# Shaping a small binder for a uracil-DNA glycosylase-like protein

A phenylalanine, its aromatic ring set in a loop between a serine and a proline, marked the site chosen for this 73-residue minibinder. The target was a uracil-DNA glycosylase-like domain-containing protein from Campylobacterota, possibly a single domain of it.

Target sequence: MKEFHPFEPFIDKESKVLILGSFPSFASLEIGFYYGHPQNQFWKIVADVFKQKVPDTLEEKKEFLKRHHIALWDMVKGCIRENSLDSSLSSIEVNDIEKLLKTYPNIEVIFFTGRKSQQLFEKQFSHVNLPRYYLPSPSPAYRAMSFEEKVQQWKKILDYIDEVTSPNMKKKAIVSSGRKTG

Starting binder: QTEEEKAAAKQTLRNFRIMLLVYKQDAKDPNTPLDPKELREFFDSYKMPMELTKDKEALAEMRKEFDEFMAKQ

Folding the sequences together gives this model.
């Protein structure tokens, strides 16, 4: 069995928030589902958090992430197997999150979309010096928490990207007369 | 069933198998007890997208592998 290669991260130099799942379980289907499936909660949750329209097309979704400085990746890179698909002693490889963080130094916080991704991260990267938080899974299989409750917990993202309850207030921080008195 | 649905089924099954290996490693570690609710949520998270592919054979294969794992617990 050949080594399985994970999905590439969606990220750029301006990304501030890294959202980590376990593994891209829906790589092909989630592109279709996320862009149109009514049970897809990720896009609805982040749209509600940022008080914006739910992005619909792939291009709109990518632009939404870039606008809010959000990066996406997963913890599991894949596995190394012999010629068998059974449960033999194949090794699980995780993505090198530390290398990603060095390459993209504007990342200020990590959010985990499930306890498994958090467990995998802390096993190998507990030394990383960034704040990091658990978020309730946006997966439709996780139904124990209401959509509104998920949105409330996901609003933690706003502490690290945006103080934008009043975007015009940041321009007033120049202080009317403050020519750098400050 | 379209060619896109066939490809999606193959990818979904591959991804399920990789994550099943993660849980199989947990099962061997006495410090990581398995939670039946978490295992069911794991299976359901792959069952849902697999059903959309309309690939009954891939879904049956996935279910068989999950049931075999659960039977060993």
């Amino acid at each position: 069995m050949k080594e399985f290669h994970p999905f590439e991260p969606f990220i750029d130099k301006e990304s501030k928030v890294l959202i980590l799942g376990s593994f891209p379980s829906f790589a092909s289907l989630e592109i279709g589902f996320y862009y149109g499936h009514p049970q897809n909660q990720f896009w609805k949750i982040v749209a509600d958090v940022f008080k914006q329209k739910v992005p619909d097309t792939l291009e709109e979704k990518k632009e939404f992430l870039k606008r809010h400085h959000i990066a996406l990746w997963d913890m599991v890179k894949g596995c190394i197997r012999e010629n068998s698909l059974d449960s033999s002693l194949s090794s699980i490889e995780v993505n090198d999150i530390e290398k990603l963080l060095k390459t993209y130094p504007n990342i200020e916080v990590i959010f985990f979309t499930g306890r498994k991704s958090q467990q995998l991260f802390e096993k190998q990267f507990s030394h990383v010096n960034l704040p990091r938080y658990y978020l309730p899974s946006p997966s439709p299989a996780y139904r124990a928490m209401s959509f509104e409750e998920k949105v409330q917990q996901w609003k933690k993202i706003l502490d690290y990207i945006d103080e934008v309850t009043s975007p015009n207030m940041k321009k007033k921080a120049i202080v009317s007369s403050g020519r750098k008195t400050g | 069933q379209t060619e896109e649905e066939k490809a999606a089924a193959k990818q979904t099954l591959r991804n399920f198998r990789i994550m099943l290996l993660v849980y199989k490693q947990d099962a061997k570690d006495p410090n990581t007890p398995l939670d039946p609710k978490e295992l069911r949520e794991f299976f359901d998270s792959y069952k849902m997208p697999m059903e959309l592919t309309k690939d009954k054979e891939a879904l049956a294969e996935m279910r068989k592998e999950f049931d075999e794992f659960m039977a060993k617990q």

Every structure and outcome here was computed, and none was confirmed by experiment. Each candidate was made by mutating the template, meaning the best binder so far, and was then compared with it.

## Tyrosine 46 to glutamate

Tyr46, on the binder's second helix, rested against the target's Ser25. With glutamate there, the binder's predicted hold loosened sharply. No reliable bound arrangement emerged, perhaps because a charged side chain could not replace the ring's broad packing surface.

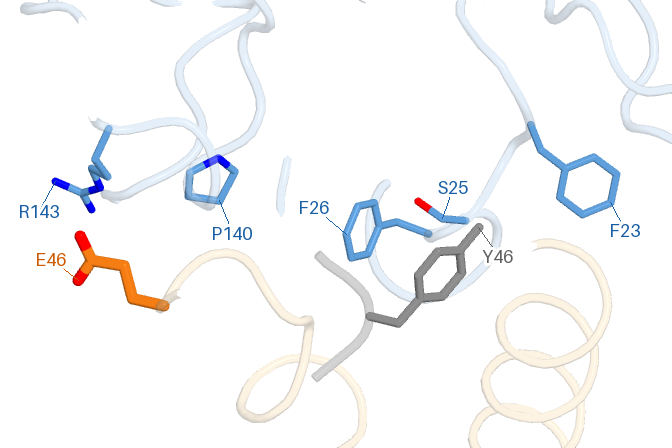
Tyrosine 46 (gray) to glutamate (orange), overlaid on the template's pose, with target residues including Phe23, Ser25 and Phe26 in blue. In every panel, a dashed line is a polar contact in that particular model; the description keeps to bonds found in a majority of the models.

## Asparagine 15 to leucine, glutamate 38 to tryptophan

The binder's Asn15 touched target Phe23 and hydrogen-bonded to the backbone of neighboring Pro24, while its Glu38 grazed target Lys116. The pair's computed effect on binding was unfavorable, and the binder's placement became uncertain. Leucine could not supply that hydrogen bond, but the bulky tryptophan may also have been responsible.

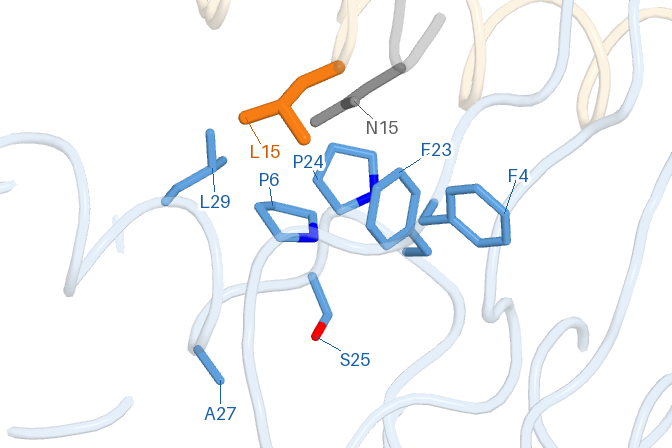
Asparagine 15 to leucine, near target Phe23, Pro24 and Ser25.

## Arginine 14 to isoleucine, glutamate 38 to aspartate

Binder residues Arg14 and Glu38 only brushed the target's Phe4 and Lys116, respectively. In this candidate, the modelled interaction was essentially unaffected, so the template stayed. Ile14 settled against target Phe4, while the shorter Asp38 found no steady partner. Small gains and losses may have cancelled out.

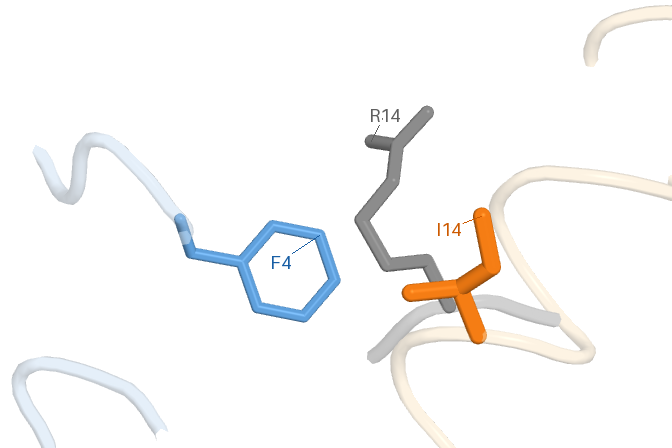
Arginine 14 to isoleucine, beside target Phe4.

## Serine 45 to aspartate, tyrosine 46 to leucine

The binder's Ser45 lightly touched target Phe26, Ser139 and Ala141, and its Tyr46 lay against target Ser25. Relative to the template, these mutations lowered predicted affinity. Asp45 hydrogen-bonded to target Ser139, but Leu46 made no lasting contact. Losing the ring plausibly outweighed the new bond, although neither mutation was tried alone.

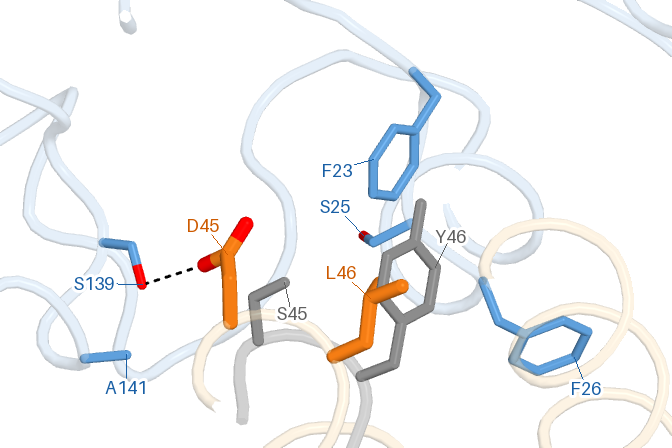
Serine 45 to aspartate and tyrosine 46 to leucine, with target Ser25, Phe26 and Ser139.

## Glutamine 11 to asparagine, arginine 17 to valine

On the binder's first helix, Gln11 met target Ala27 and Arg17 met target Leu85. With both shortened, the modelled grip weakened greatly. The binder could not be placed with confidence, so lost reach was only a possible explanation.

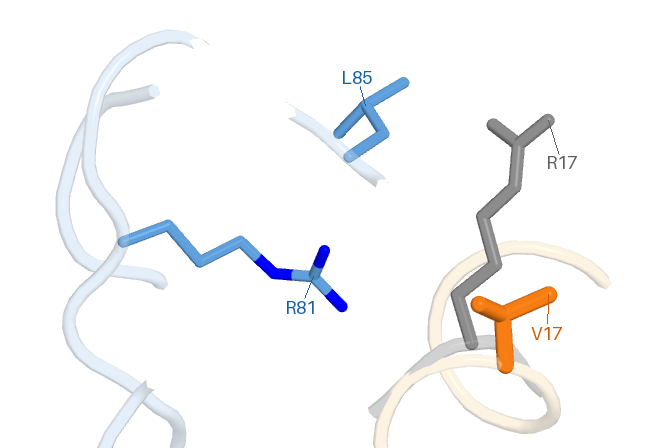
Arginine 17 to valine, overlaid on the template's pose near target Arg81 and Leu85.

## Isoleucine 18 to aspartate

The binder's Ile18 nestled against target Phe23 and Gly78. The predicted effect of aspartate on binding was strongly unfavorable, and no dependable complex formed in the model. A carboxylate is costly to strip of water, which probably made it a poor substitute for hydrocarbon beside an aromatic ring.

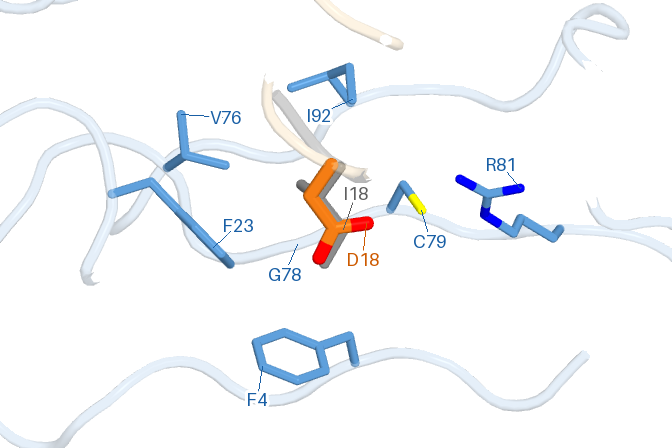
Isoleucine 18 to aspartate, overlaid on the template's pose among target Phe23, Gly78 and Ile92.

## Threonine 12 to isoleucine, leucine 21 to arginine

In the binder, Thr12 skimmed target Ser25, and Leu21 sat against target Cys79 and Ile92. Under these mutations, the computed interaction was disfavored. Ile12 had no stable contact, and Arg21 kept only Ile92 of leucine's two partners. That nonpolar patch may have suited leucine better, though the two effects could not be separated.

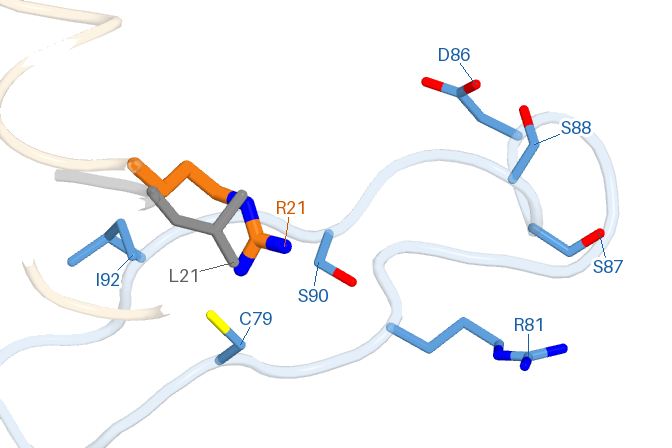
Leucine 21 to arginine, with target Cys79, Arg81 and Ile92.

## Glutamine 25 to lysine, phenylalanine 42 to histidine

The binder's Gln25 leaned on target Ile92, while its Phe42 had no consistent contact across the interface. Against the template, the pair raised predicted affinity, and this candidate became the new template.

Lys25 kept the packing and added hydrogen bonds to the backbone of target Ser87 and Ser90, as suits an amine on a long, flexible arm. His42 reached target Phe23. The binder also shifted, taking its Asn15 and Ile18 off that ring and bringing its Gln11 onto target Phe4 and Phe26. Either mutation, or the shift they produced, could have supplied the gain.

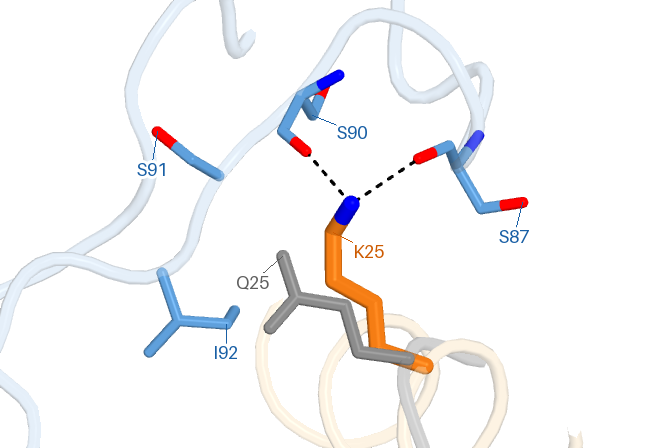
Glutamine 25 to lysine, with target Ser87, Ser90 and Ile92.

## Threonine 32 to valine, lysine 54 to glutamine

Both positions lay in binder loops, where Thr32 just reached target Lys116 and Gln119, and Lys54 had no regular target partner. With these mutations, the predicted hold slackened drastically and no trustworthy placement remained. Such sparse contacts did not explain so large a loss.

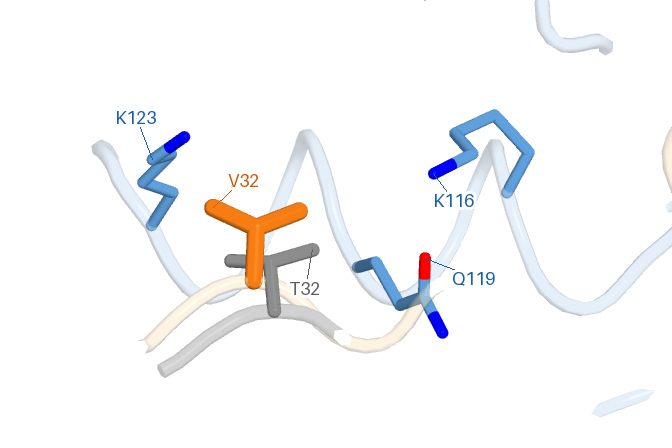
Threonine 32 to valine, overlaid on the template's pose near target Lys116, Gln119 and Lys123.

## Aspartate 44 to asparagine, leucine 52 to glutamine

The binder's Asp44 grazed target Ala141, and its Leu52 pressed on target His37. The modelled effect on binding was unfavorable. Asn44 kept the same faint touch, but Gln52 only brushed target Leu29 and His37. Weaker nonpolar packing at position 52 was a plausible cause, though removing the charge at 44 could have contributed.

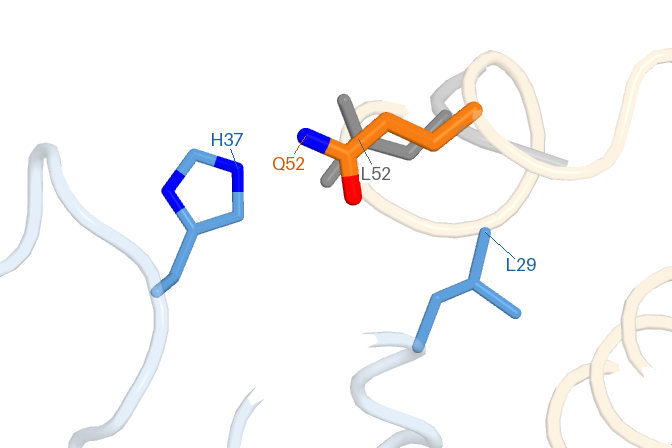
Leucine 52 to glutamine, beside target Leu29 and His37.

## Proline 49 to glutamate

In this template, the binder's Pro49 made only glancing contact with target His37. With glutamate, the predicted interaction was favored, and the mutation joined Lys25 and His42 in the template.

Glu49 lay against target Ser25 and hydrogen-bonded to the backbone of target Phe26, a bond that proline's side chain cannot make. Removing a proline may also have relaxed the second helix. Elsewhere, binder Lys28 gained contact with target Leu89, while binder Arg14 lost a salt bridge to target Glu82.

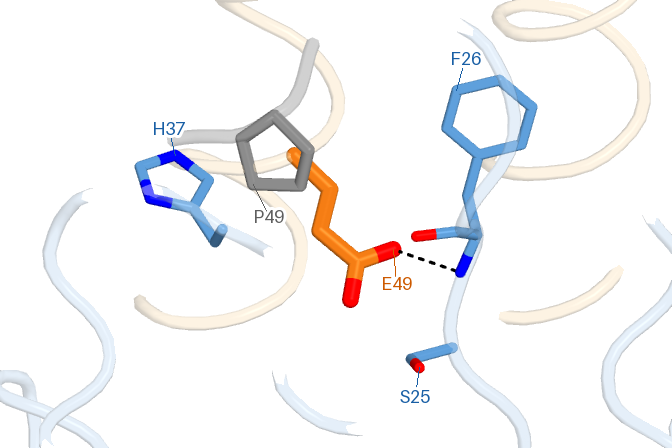
Proline 49 to glutamate, with target Ser25, Phe26 and His37.

## Glutamate 4 to alanine

The binder's Glu4 touched target Leu29 and hydrogen-bonded to its backbone. Alanine kept predicted affinity near the template's level and was not carried forward. Ala4 scarcely reached that leucine, suggesting that this bond near the end of the helix was worth little.

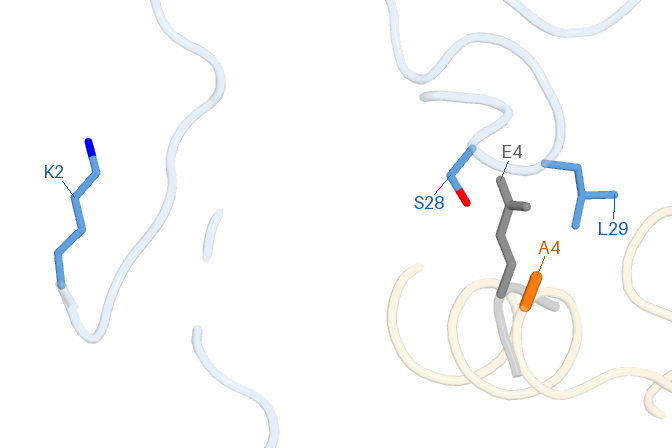
Glutamate 4 to alanine, near target Lys2, Ser28 and Leu29.

## Alanine 8 to phenylalanine, methionine 48 to glutamine

The binder's Ala8 rested on target Phe26. Its Met48 lay across target His37, Gln39 and Pro140, with a backbone hydrogen bond to that histidine. With both replaced, the computed hold loosened severely.

Phe8 spread over target Phe26, Ala27 and Leu29, but Gln48 only skimmed methionine's former partners, and binder Glu49 lost its hydrogen bond. Glutamine may have been too polar for that surface, or the larger ring may have nudged the binder out of position.

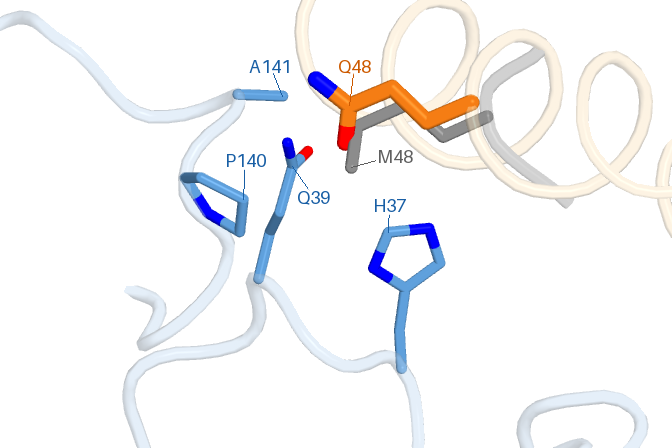
Methionine 48 to glutamine, with target His37, Gln39 and Pro140.

## Tyrosine 46 to histidine

By now, the binder's Tyr46 contacted target Phe23 and hydrogen-bonded to the backbone of target Pro24. Histidine's predicted effect on binding was strongly unfavorable, leaving no convincing bound structure. An aromatic ring alone was apparently insufficient, and tyrosine's size or its hydroxyl probably mattered.

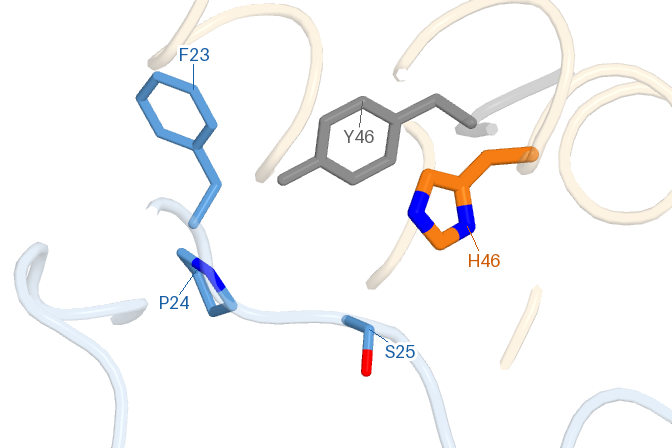
Tyrosine 46 to histidine, overlaid on the template's pose beside target Phe23, Pro24 and Ser25.

## Glutamate 38 to arginine, leucine 52 to methionine

The binder's Glu38 now lay against target Lys116 and hydrogen-bonded to its backbone, while binder Leu52 touched target Ile31 and His37. In this candidate, the modelled interaction was heavily disfavored. Arg38 merely grazed target Arg115 and Tyr142, and Met52 traded target Ile31 for Pro38. Charge repulsion from the target's Arg115 and Lys116 was a reasonable suspect, but the methionine could not be excluded.

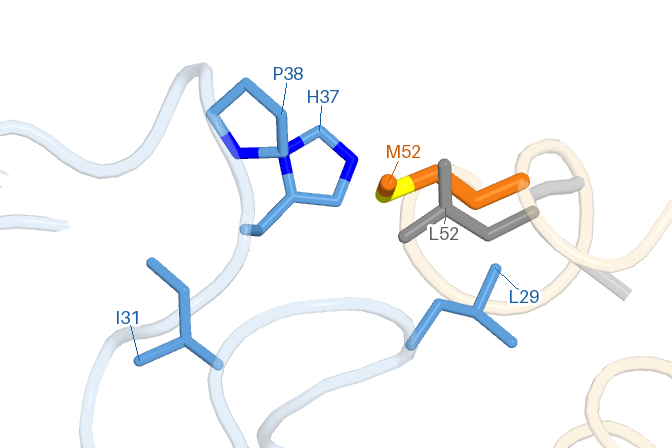
Leucine 52 to methionine, with target Ile31, His37 and Pro38.

## What the predictions favored

The best design combined glutamine 25 to lysine, phenylalanine 42 to histidine and proline 49 to glutamate. Its interface was modelled confidently, and its predicted binding was far better than the starting binder's.

Final binder: QTEEEKAAAKQTLRNFRIMLLVYKKDAKDPNTPLDPKELREHFDSYKMEMELTKDKEALAEMRKEFDEFMAKQ

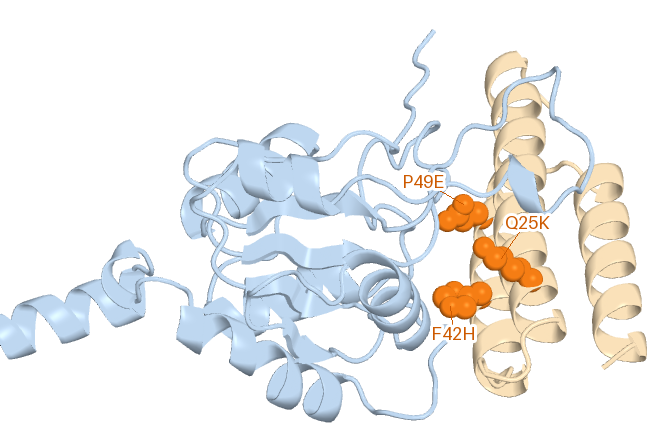
The final complex, with the target in pale blue, the binder in pale orange and the mutated side chains as orange spheres.

The predictions favored a binder that surrounded target Phe23, here using its Met19, Val22, Tyr23, His42 and Tyr46. Single mutations supported tyrosine at binder position 46, a nonpolar side chain over an acid at 18, and glutamate over proline at 49. Hydrogen bonds to the backbone of the target's loops recurred, coming from binder Lys25, Tyr46 and Glu49.

Paired mutations pointed more tentatively to lysine at binder position 25 together with histidine at 42, leucines at 21 and 52, methionine at 48, and an acid at 38 facing target Lys116. The changes to avoid, on these predictions, were replacing the binder's Tyr46, putting polar or charged groups in place of its nonpolar contacts, and probably adding positive charge opposite target Arg115 and Lys116.